# Designing a minibinder against a Pseudomonas CdiI immunity protein

The target is a CdiI immunity protein domain-containing protein from Pseudomonas.

Target sequence: MKPKPNMMPLIGLLFVFNIENVCDEKREEVIVSKKINIDSELSELFDVLLKSEFLRYPPGAQDKYIEIINYYLKVGGSFDDLFEGMDTYFDQSIHDQRHFMEVLLSCLKCYQSENAPES

Starting binder: PSEELKAVSQLTRNMKGVLLGGDEKSRMQFLADVQQQQAIFEKFPEVSAVAGEAVVNLNDPAAFKAVFKKAIKLRAKVYEEDAAQ

Backbone model:
């Protein structure tokens, strides 16, 4: 049997939204203020809080995050293990976890294309 | 920062302590903290209301977390009011 990728690194990628994250009060306010089930507000939240941290990872690590997300979206896998372990600042429940991850994947790919380290 | 901003900021930090601790000791510490700050909270009706709602829901984790997010929103509102002064 071919082993499936470990989802645990995604916890680290999304830790910025966790209540346990050491962050300033303004970052808490930004997270609470967004309607995360509206794609444009969710994308804006990723742009503000996730983009720069993601781009600081080495390119191999960036690619690994994208590969993990893409794998679980392709095979129709559940993201319950990821979200059950998260205690977030989000003001709303995530209505559709797979759609949340689709938006995230789209944003990460966009960040890479905008800031390609090799041209 | 105003006295109101300091009060709501401290309330949110104390509530976060309950969420991170998740135990009876953390909840009892929160009650002691609210009692210590009661005179300050009574000066500010919105802060007092959030603090009271937090106490009422202290033993309901989901409800308490919802009040915590209300406290964060109030802090943002008070910050904006201070900045406009």
């Amino acid at each position: 049997m071919k082993p499936k990728p470990n989802m645990m690194p995604l916890i680290g990628l999304l830790f910025v939204f966790n209540i346990e994250n050491v962050c300033d009060e303004k970052r808490e306010e930004v997270i609470v203020s967004k309607k995360i089930n509206i794609d444009s507000e969710l994308s804006e939240l990723f742009d503000v809080l996730l983009k720069s941290e993601f781009l600081r990872y080495p390119p191999g690590a960036q690619d690994k995050y994208i590969e993990i997300i893409n794998y679980y979206l392709k095979v129709g896998g559940s993201f319950d293990d990821l979200f059950e372990g998260m205690d977030t600042y989000f003001d709303q429940s995530i209505h559709d976890q797979r759609h949340f991850m689709e938006v995230l994947l789209s944003c990460l790919k966009c960040y890479q294309s905008e800031n390609a380290p090799e041209s | 920062p105003s006295e109101e901003l300091k009060a709501v900021s401290q309330l949110t930090r104390n509530m976060k302590g309950v969420l991170l601790g998740g135990d009876e000791k953390s909840r009892m510490q929160f009650l002691a903290d609210v009692q210590q700050q009661q005179a300050i909270f009574e000066k500010f009706p919105e802060v007092s209301a959030v603090a009271g709602e937090a106490v009422v829901n202290l033993n309901d984790p989901a409800a308490f977390k919802a009040v915590f997010k209300k406290a964060i929103k109030l802090r943002a509102k008070v910050y904006e009011e201070d900045a406009a002064q």

Every structure and every verdict on binding here comes from computation rather than experiment.

## Outside the contact surface

Does predicted binding rise after Asn59Leu? Binder Asn59 sits in a loop and makes no steady contact with the target.

Result: No, it is predicted to fall. Leu59 makes no lasting contact either, so the interface offers no explanation. Asparagine often suits tight turns, and leucine may fit this loop less well.

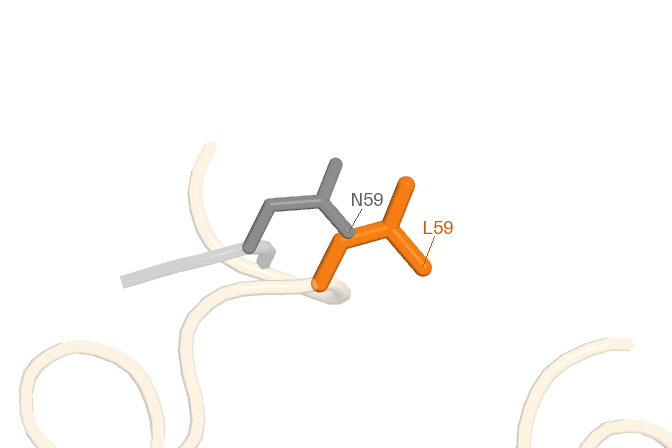
Asn59Leu, with the old side chain in gray and the new in orange; target residues, blue in these close-ups, are too distant to appear. Dashes in these pictures mark polar contacts in a single prediction; some don't hold up in repeat predictions, and the text doesn't count them.

Does Lys6Gln improve the modelled fit to the target? Lys6, in the binder's first helix, has no regular partner across the interface.

Result: Yes, predicted binding improves, and this variant becomes the working design. Gln6 also stays clear of the target, but binder Lys16 gains a hydrogen bond to the backbone of target Asn21. Any benefit is probably indirect.

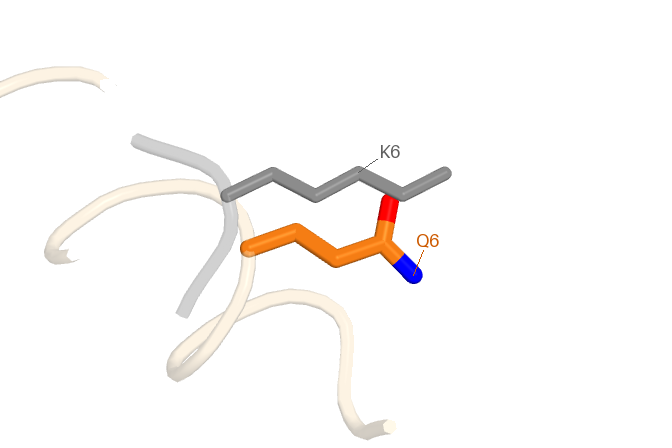
Lys6Gln, with no target residue near enough to draw.

## The target's acidic helix

What happens to computed binding if we go with Arg75Glu? Arg75, in the binder's fourth helix, forms salt bridges with target Glu25, Glu28 and Glu29. It also lies against Glu25 and hydrogen bonds to its backbone.

Result: Predicted binding gets much weaker, and the binder has no reliable placement on the target. The substitution puts a negative charge in front of a cluster of negative charges, probably replacing attraction with repulsion.

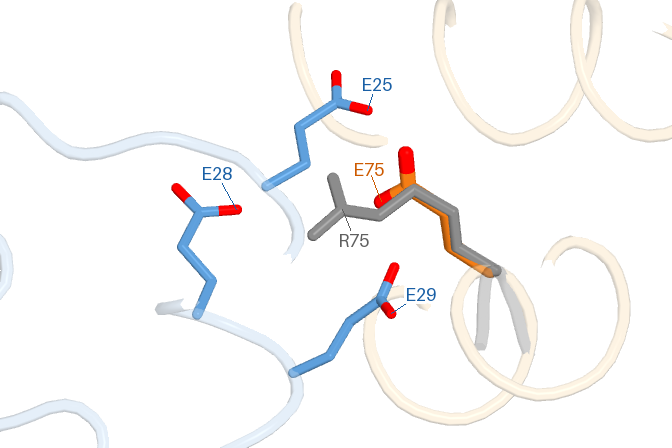
Arg75Glu overlaid on the working design's pose, with target Glu25, Glu28 and Glu29.

Is the target predicted to be bound less tightly after Arg13Tyr and Ala76His together? In the binder's first helix, Arg13 forms a salt bridge with target Glu25; in the fourth, Ala76 touches target Glu29.

Result: Yes, less tightly, according to the prediction. His76 keeps the contact with Glu29 and adds a hydrogen bond to it, while binder Lys73 settles against target Asp91. But Tyr13 finds no steady partner, and binder Lys16 loses its bond to target Asn21. The lost salt bridge is a plausible cost, though the substitutions cannot be judged separately.

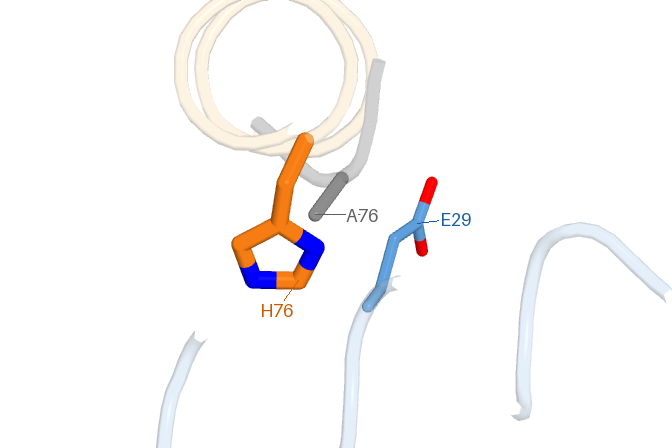
Ala76His beside target Glu29.

## Around target Val32 and Tyr89

Does modelled binding rise after Lys69Pro? Lys69, in the binder's fourth helix, rests against target Val32, Tyr89 and Phe90, and hydrogen bonds to the Phe90 backbone.

Result: No, it is predicted to fall. Pro69 touches Val32 and Asp91 but leaves Tyr89 and Phe90. Nearby, binder Leu19 and Phe68 meet target Ile19, while binder Lys65 trades Ile19 for a hydrogen bond to the backbone of target Thr88. Proline lacks the backbone NH that a helix uses, so it may unsettle this one as well as giving up Tyr89.

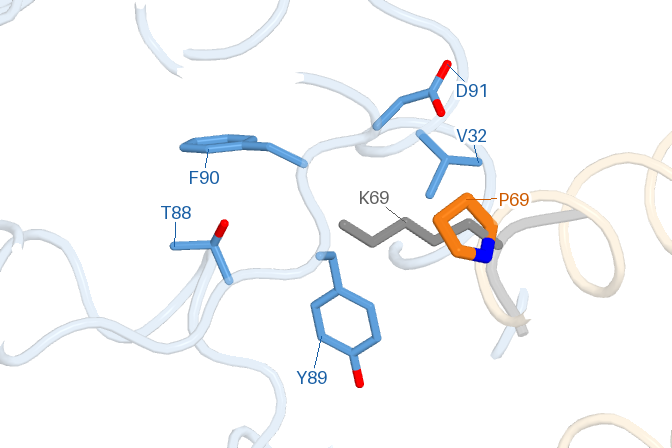
Lys69Pro with target Val32, Thr88, Tyr89, Phe90 and Asp91.

Does pairing Ile72His with Lys73Tyr improve modelled complementarity? Binder Ile72 nestles among target Glu28, Glu29, Val32 and Tyr89. Its neighbor Lys73 touches Val32 and forms a salt bridge with target Asp91.

Result: No, predicted binding worsens sharply, leaving no trustworthy model of the complex. A polar ring replaces a well-enclosed hydrocarbon side chain, and the charge facing Asp91 disappears. Either change, or both, could be responsible.

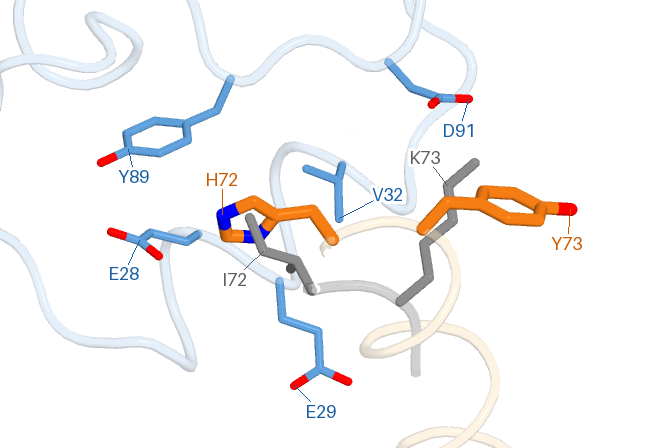
Ile72His and Lys73Tyr with target Glu28, Glu29, Val32, Tyr89 and Asp91.

What happens if we go with Lys16Tyr and Lys73Ile? From the binder's first helix, Lys16 forms a salt bridge with target Glu28, touches Ile19, and hydrogen bonds to Tyr89 and the Asn21 backbone. Binder Lys73 still meets target Val32 and Asp91.

Result: Computed binding gets far weaker, and the binder's position becomes uncertain. Both substitutions remove a positive charge from an acidic partner, which probably matters, though their shares of the loss are unknown.

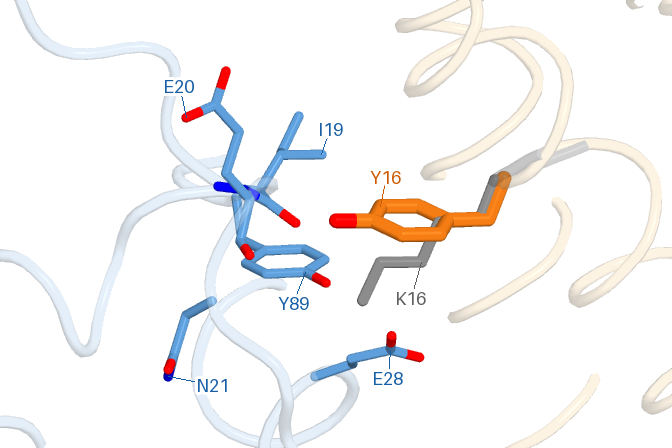
Lys16Tyr overlaid on the working design's pose, with target Ile19, Glu20, Asn21, Glu28 and Tyr89.

Is the target expected to be bound less tightly after Ile72Tyr alone? Binder Ile72 occupies the space between the target's helix, at Glu28, Glu29 and Val32, and its Tyr89 loop.

Result: Yes, far less tightly in the prediction, with no dependable binding arrangement. Tyrosine's long, rigid ring is probably too large for a space that accommodates isoleucine.

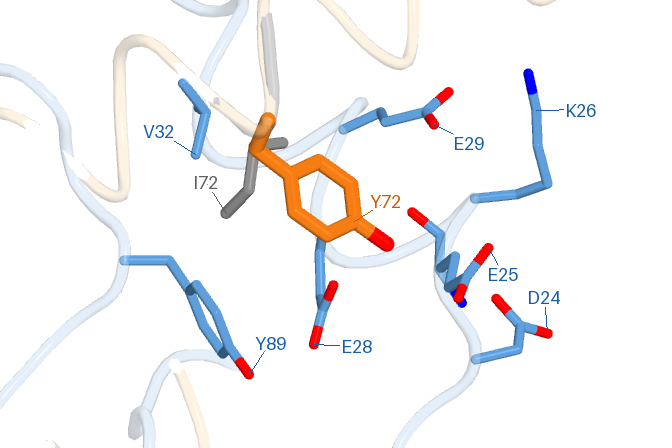
Ile72Tyr overlaid on the working design's pose, with target residues including Glu28, Glu29, Val32 and Tyr89.

Does computed binding rise after Lys73Arg? This keeps the positive charge at a binder position that touches target Val32 and pairs with Asp91.

Result: No, predicted binding falls. Arg73 preserves both interactions, binder Lys65 gains close contact with target Asp87, and binder Lys69 hydrogen bonds to the backbone of target Thr88. These contacts do not explain the decline, so an intact salt bridge is no guarantee of an equal outcome.

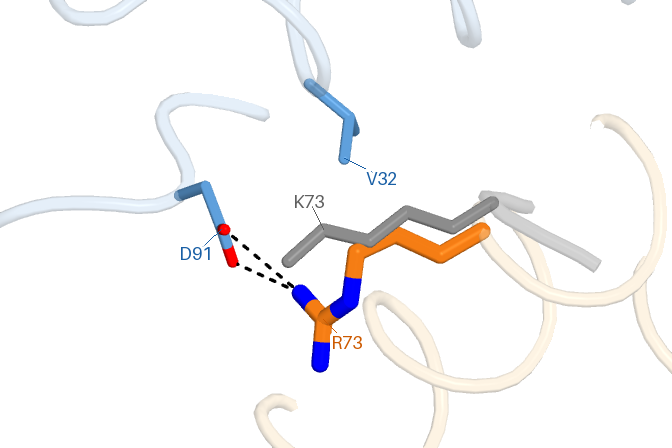
Lys73Arg with target Val32 and Asp91.

Does Ile72Thr improve the predicted fit? Threonine branches close to the backbone, like the binder isoleucine that sits against target Glu28, Glu29, Val32 and Tyr89.

Result: No, modelled binding worsens greatly, and no convincing complex emerges. Threonine is smaller and carries a hydroxyl, so it probably underfills the space and brings polarity where Val32 and Tyr89 favor hydrocarbon. Avoiding bulk is apparently not enough here.

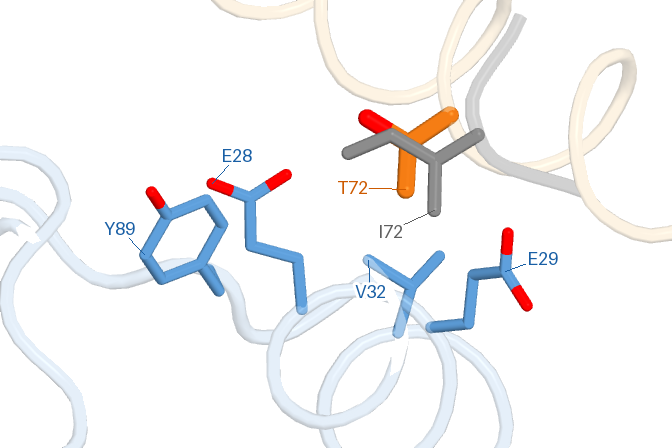
Ile72Thr with target Glu28, Glu29, Val32 and Tyr89.

## Along the binder's fourth helix

What happens to modelled binding with Arg75Lys? The charge stays positive where binder Arg75 engages target Glu25, Glu28 and Glu29, along with the Glu25 backbone.

Result: It is predicted to get much weaker, and the binder cannot be placed with confidence. Arginine's broad, flat guanidinium group can donate hydrogen bonds to several acidic partners at once, whereas lysine is shorter and ends in a compact amine. Taken with Arg75Glu, this suggests that the site needs arginine's shape as well as its charge.

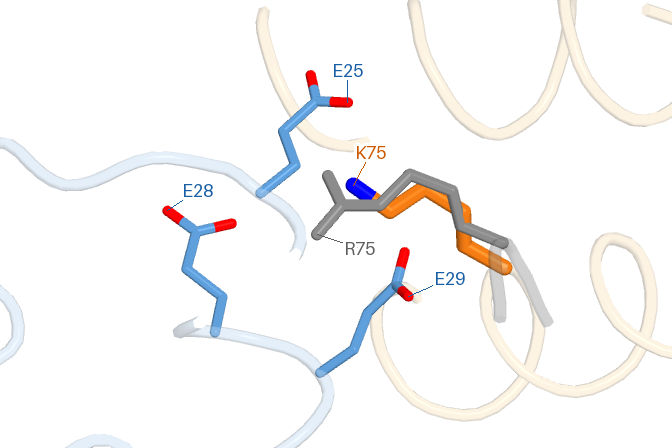
Arg75Lys with target Glu25, Glu28 and Glu29.

Is the target predicted to be bound less tightly after Lys69Leu? Binder Lys69 lies along target Val32, Tyr89 and Phe90, with a hydrogen bond to the Phe90 backbone.

Result: No, more tightly by prediction, and this becomes the working design. Leu69 keeps only the Tyr89 contact. Binder Leu19 meets target Ile19, and binder Lys65 exchanges Ile19 for a hydrogen bond to the backbone of target Thr88. Those shifts also occur with Lys69Pro, so they cannot explain the gain by themselves. More likely, leucine helps by supporting the helix while offering Tyr89 a nonpolar surface.

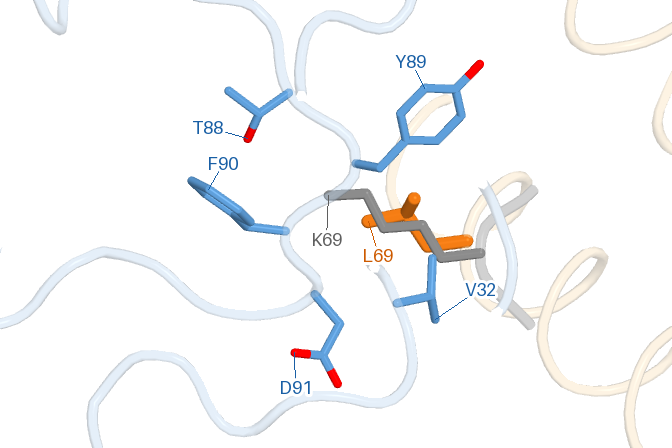
Lys69Leu with target Val32, Thr88, Tyr89, Phe90 and Asp91.

Does predicted binding rise after Ile72Leu? Leucine is an isomer of the binder isoleucine that touches target Glu28, Glu29, Val32 and Tyr89.

Result: No, computed binding falls. Leu72 holds on to Glu28 and Tyr89 but loses Glu29 and Val32. The decline is milder than with tyrosine or threonine, suggesting that size and nonpolar character count for much, while isoleucine's branching completes the fit.

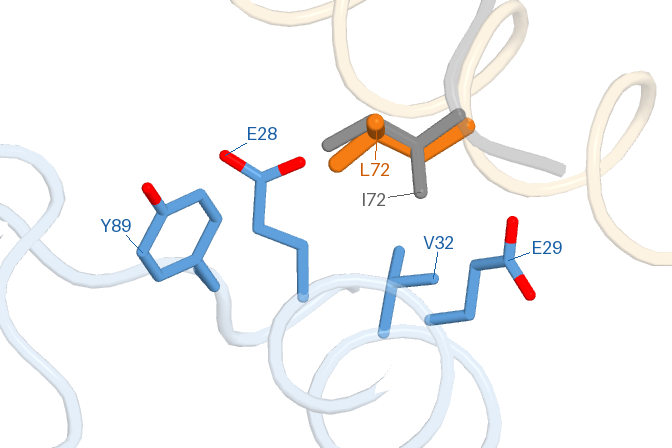
Ile72Leu with target Glu28, Glu29, Val32 and Tyr89.

Do Lys65Asn and Leu69Trp together improve modelled complementarity? Binder Lys65 lies against target Asp87, forms a salt bridge with it, and hydrogen bonds to the Thr88 backbone. Binder Leu69 touches target Tyr89.

Result: No, predicted binding is far worse, with no reliable docked position. Asparagine lacks lysine's charge and reach, and tryptophan may crowd the Tyr89 loop. Neither is tested alone, so the cause remains open.

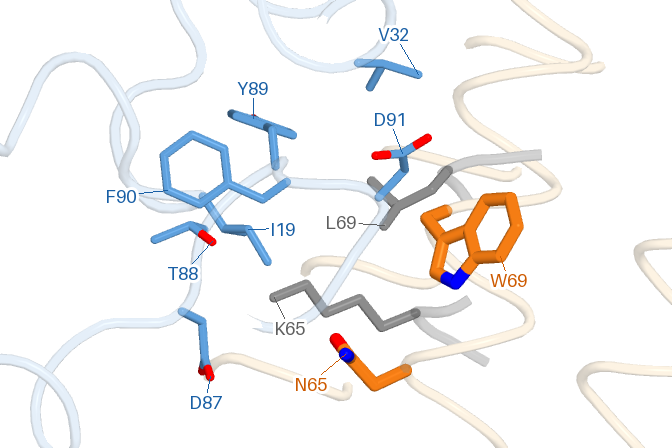
Lys65Asn and Leu69Trp with target Ile19, Val32 and the loop from Asp87 to Asp91.

## The edges of the interface

What happens if we go with Leu20Phe? Leu20, in the binder's first helix, rests against Glu20 in a target loop.

Result: Predicted binding gets much weaker. Phe20 keeps Glu20 and reaches target Ile19, as does binder Phe68, but binder Lys16 loses its hydrogen bond to the backbone of target Asn21. The ring may nudge this loop out of a favorable arrangement, although the contacts hardly account for so large a drop.

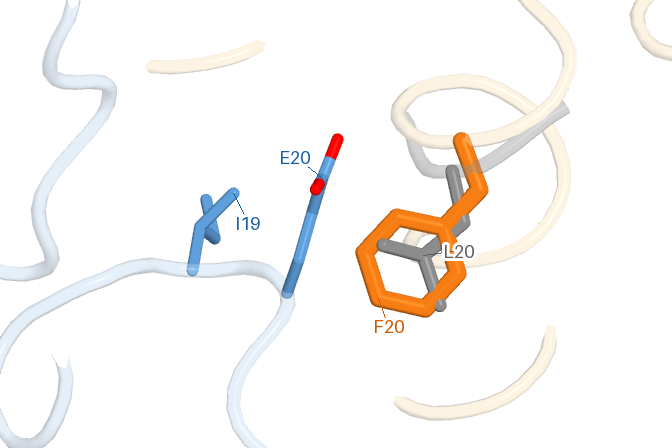
Leu20Phe with target Ile19 and Glu20.

Is the target expected to be bound less tightly after Phe41Ile and Tyr79Arg? Phe41, in the binder's second helix, has no steady target contact. Tyr79, in the fourth, leans on target Lys26.

Result: No, it is predicted to be bound much more tightly, and both substitutions enter the working design. Arg79 retains the Lys26 contact and adds salt bridges to target Glu25 and Glu29, while Ile41 stays off the interface. Extra positive charge facing the acidic helix is an appealing explanation, but Ile41 could contribute through the binder's fold, and no variant separates them.

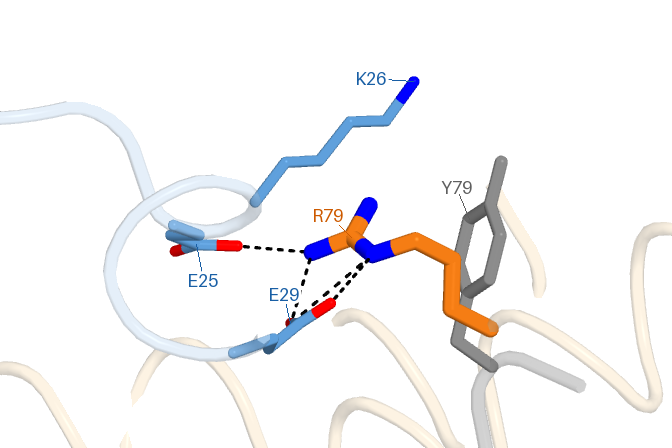
Tyr79Arg with target Glu25, Lys26 and Glu29.

Does computed binding rise after Lys73Glu? Binder Lys73 touches target Val32 and Asp91, forming a salt bridge with the latter.

Result: No, the prediction has it falling. Glu73 still touches Val32 but sets a negative charge beside Asp91, which probably repels it. Since arginine also fares worse here, charge seems to be only part of lysine's advantage.

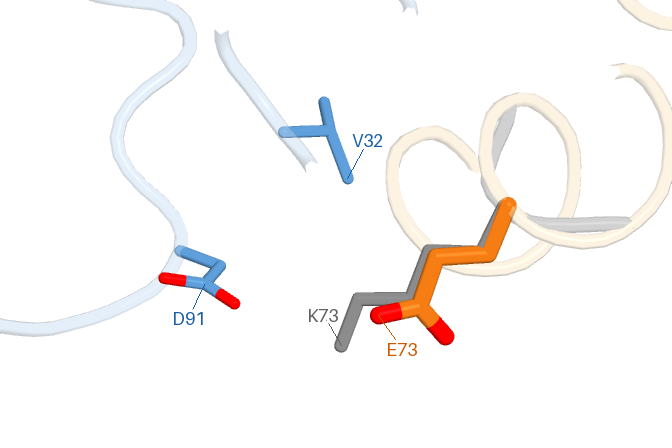
Lys73Glu with target Val32 and Asp91.

## The whole interface

The best design carries Lys6Gln, Phe41Ile, Lys69Leu and Tyr79Arg. Its interface is modelled with confidence, and its predicted binding is far better than the starting binder's.

Final binder: PSEELQAVSQLTRNMKGVLLGGDEKSRMQFLADVQQQQAIIEKFPEVSAVAGEAVVNLNDPAAFKAVFLKAIKLRAKVREEDAAQ

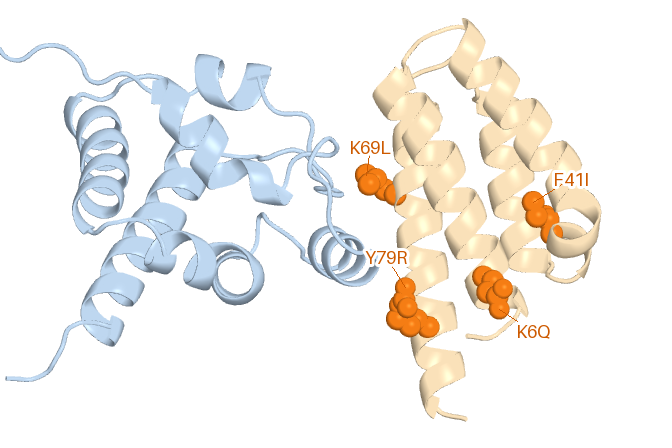
The final complex, with the target in pale blue, the binder in pale orange and the side chains that differ from the start as orange spheres.

The predictions favor a binder whose first and fourth helices surround a snug nonpolar center with positive charges. The target's Glu25, Glu28 and Glu29 call for arginine at binder position 75, where even lysine fares badly. Binder Arg13, Lys16 and Arg79 serve the same acidic patch, while Lys65 and Lys73 pair with target Asp87 and Asp91. Of these supporting positions, only 73 is tested alone, and it prefers lysine.

At the center, the predictions favor isoleucine at binder position 72, between target Val32 and Tyr89, and leucine at 69, which joins Phe68 against Tyr89. Leucine also suits binder position 20, beside the target's Ile19 and Glu20.

They argue against negative charges at binder positions 73 and 75, bulky or polar side chains at 72, proline at 69 and phenylalanine at 20. Even conservative swaps can cost predicted binding on this surface, and added contacts do not by themselves make a better design.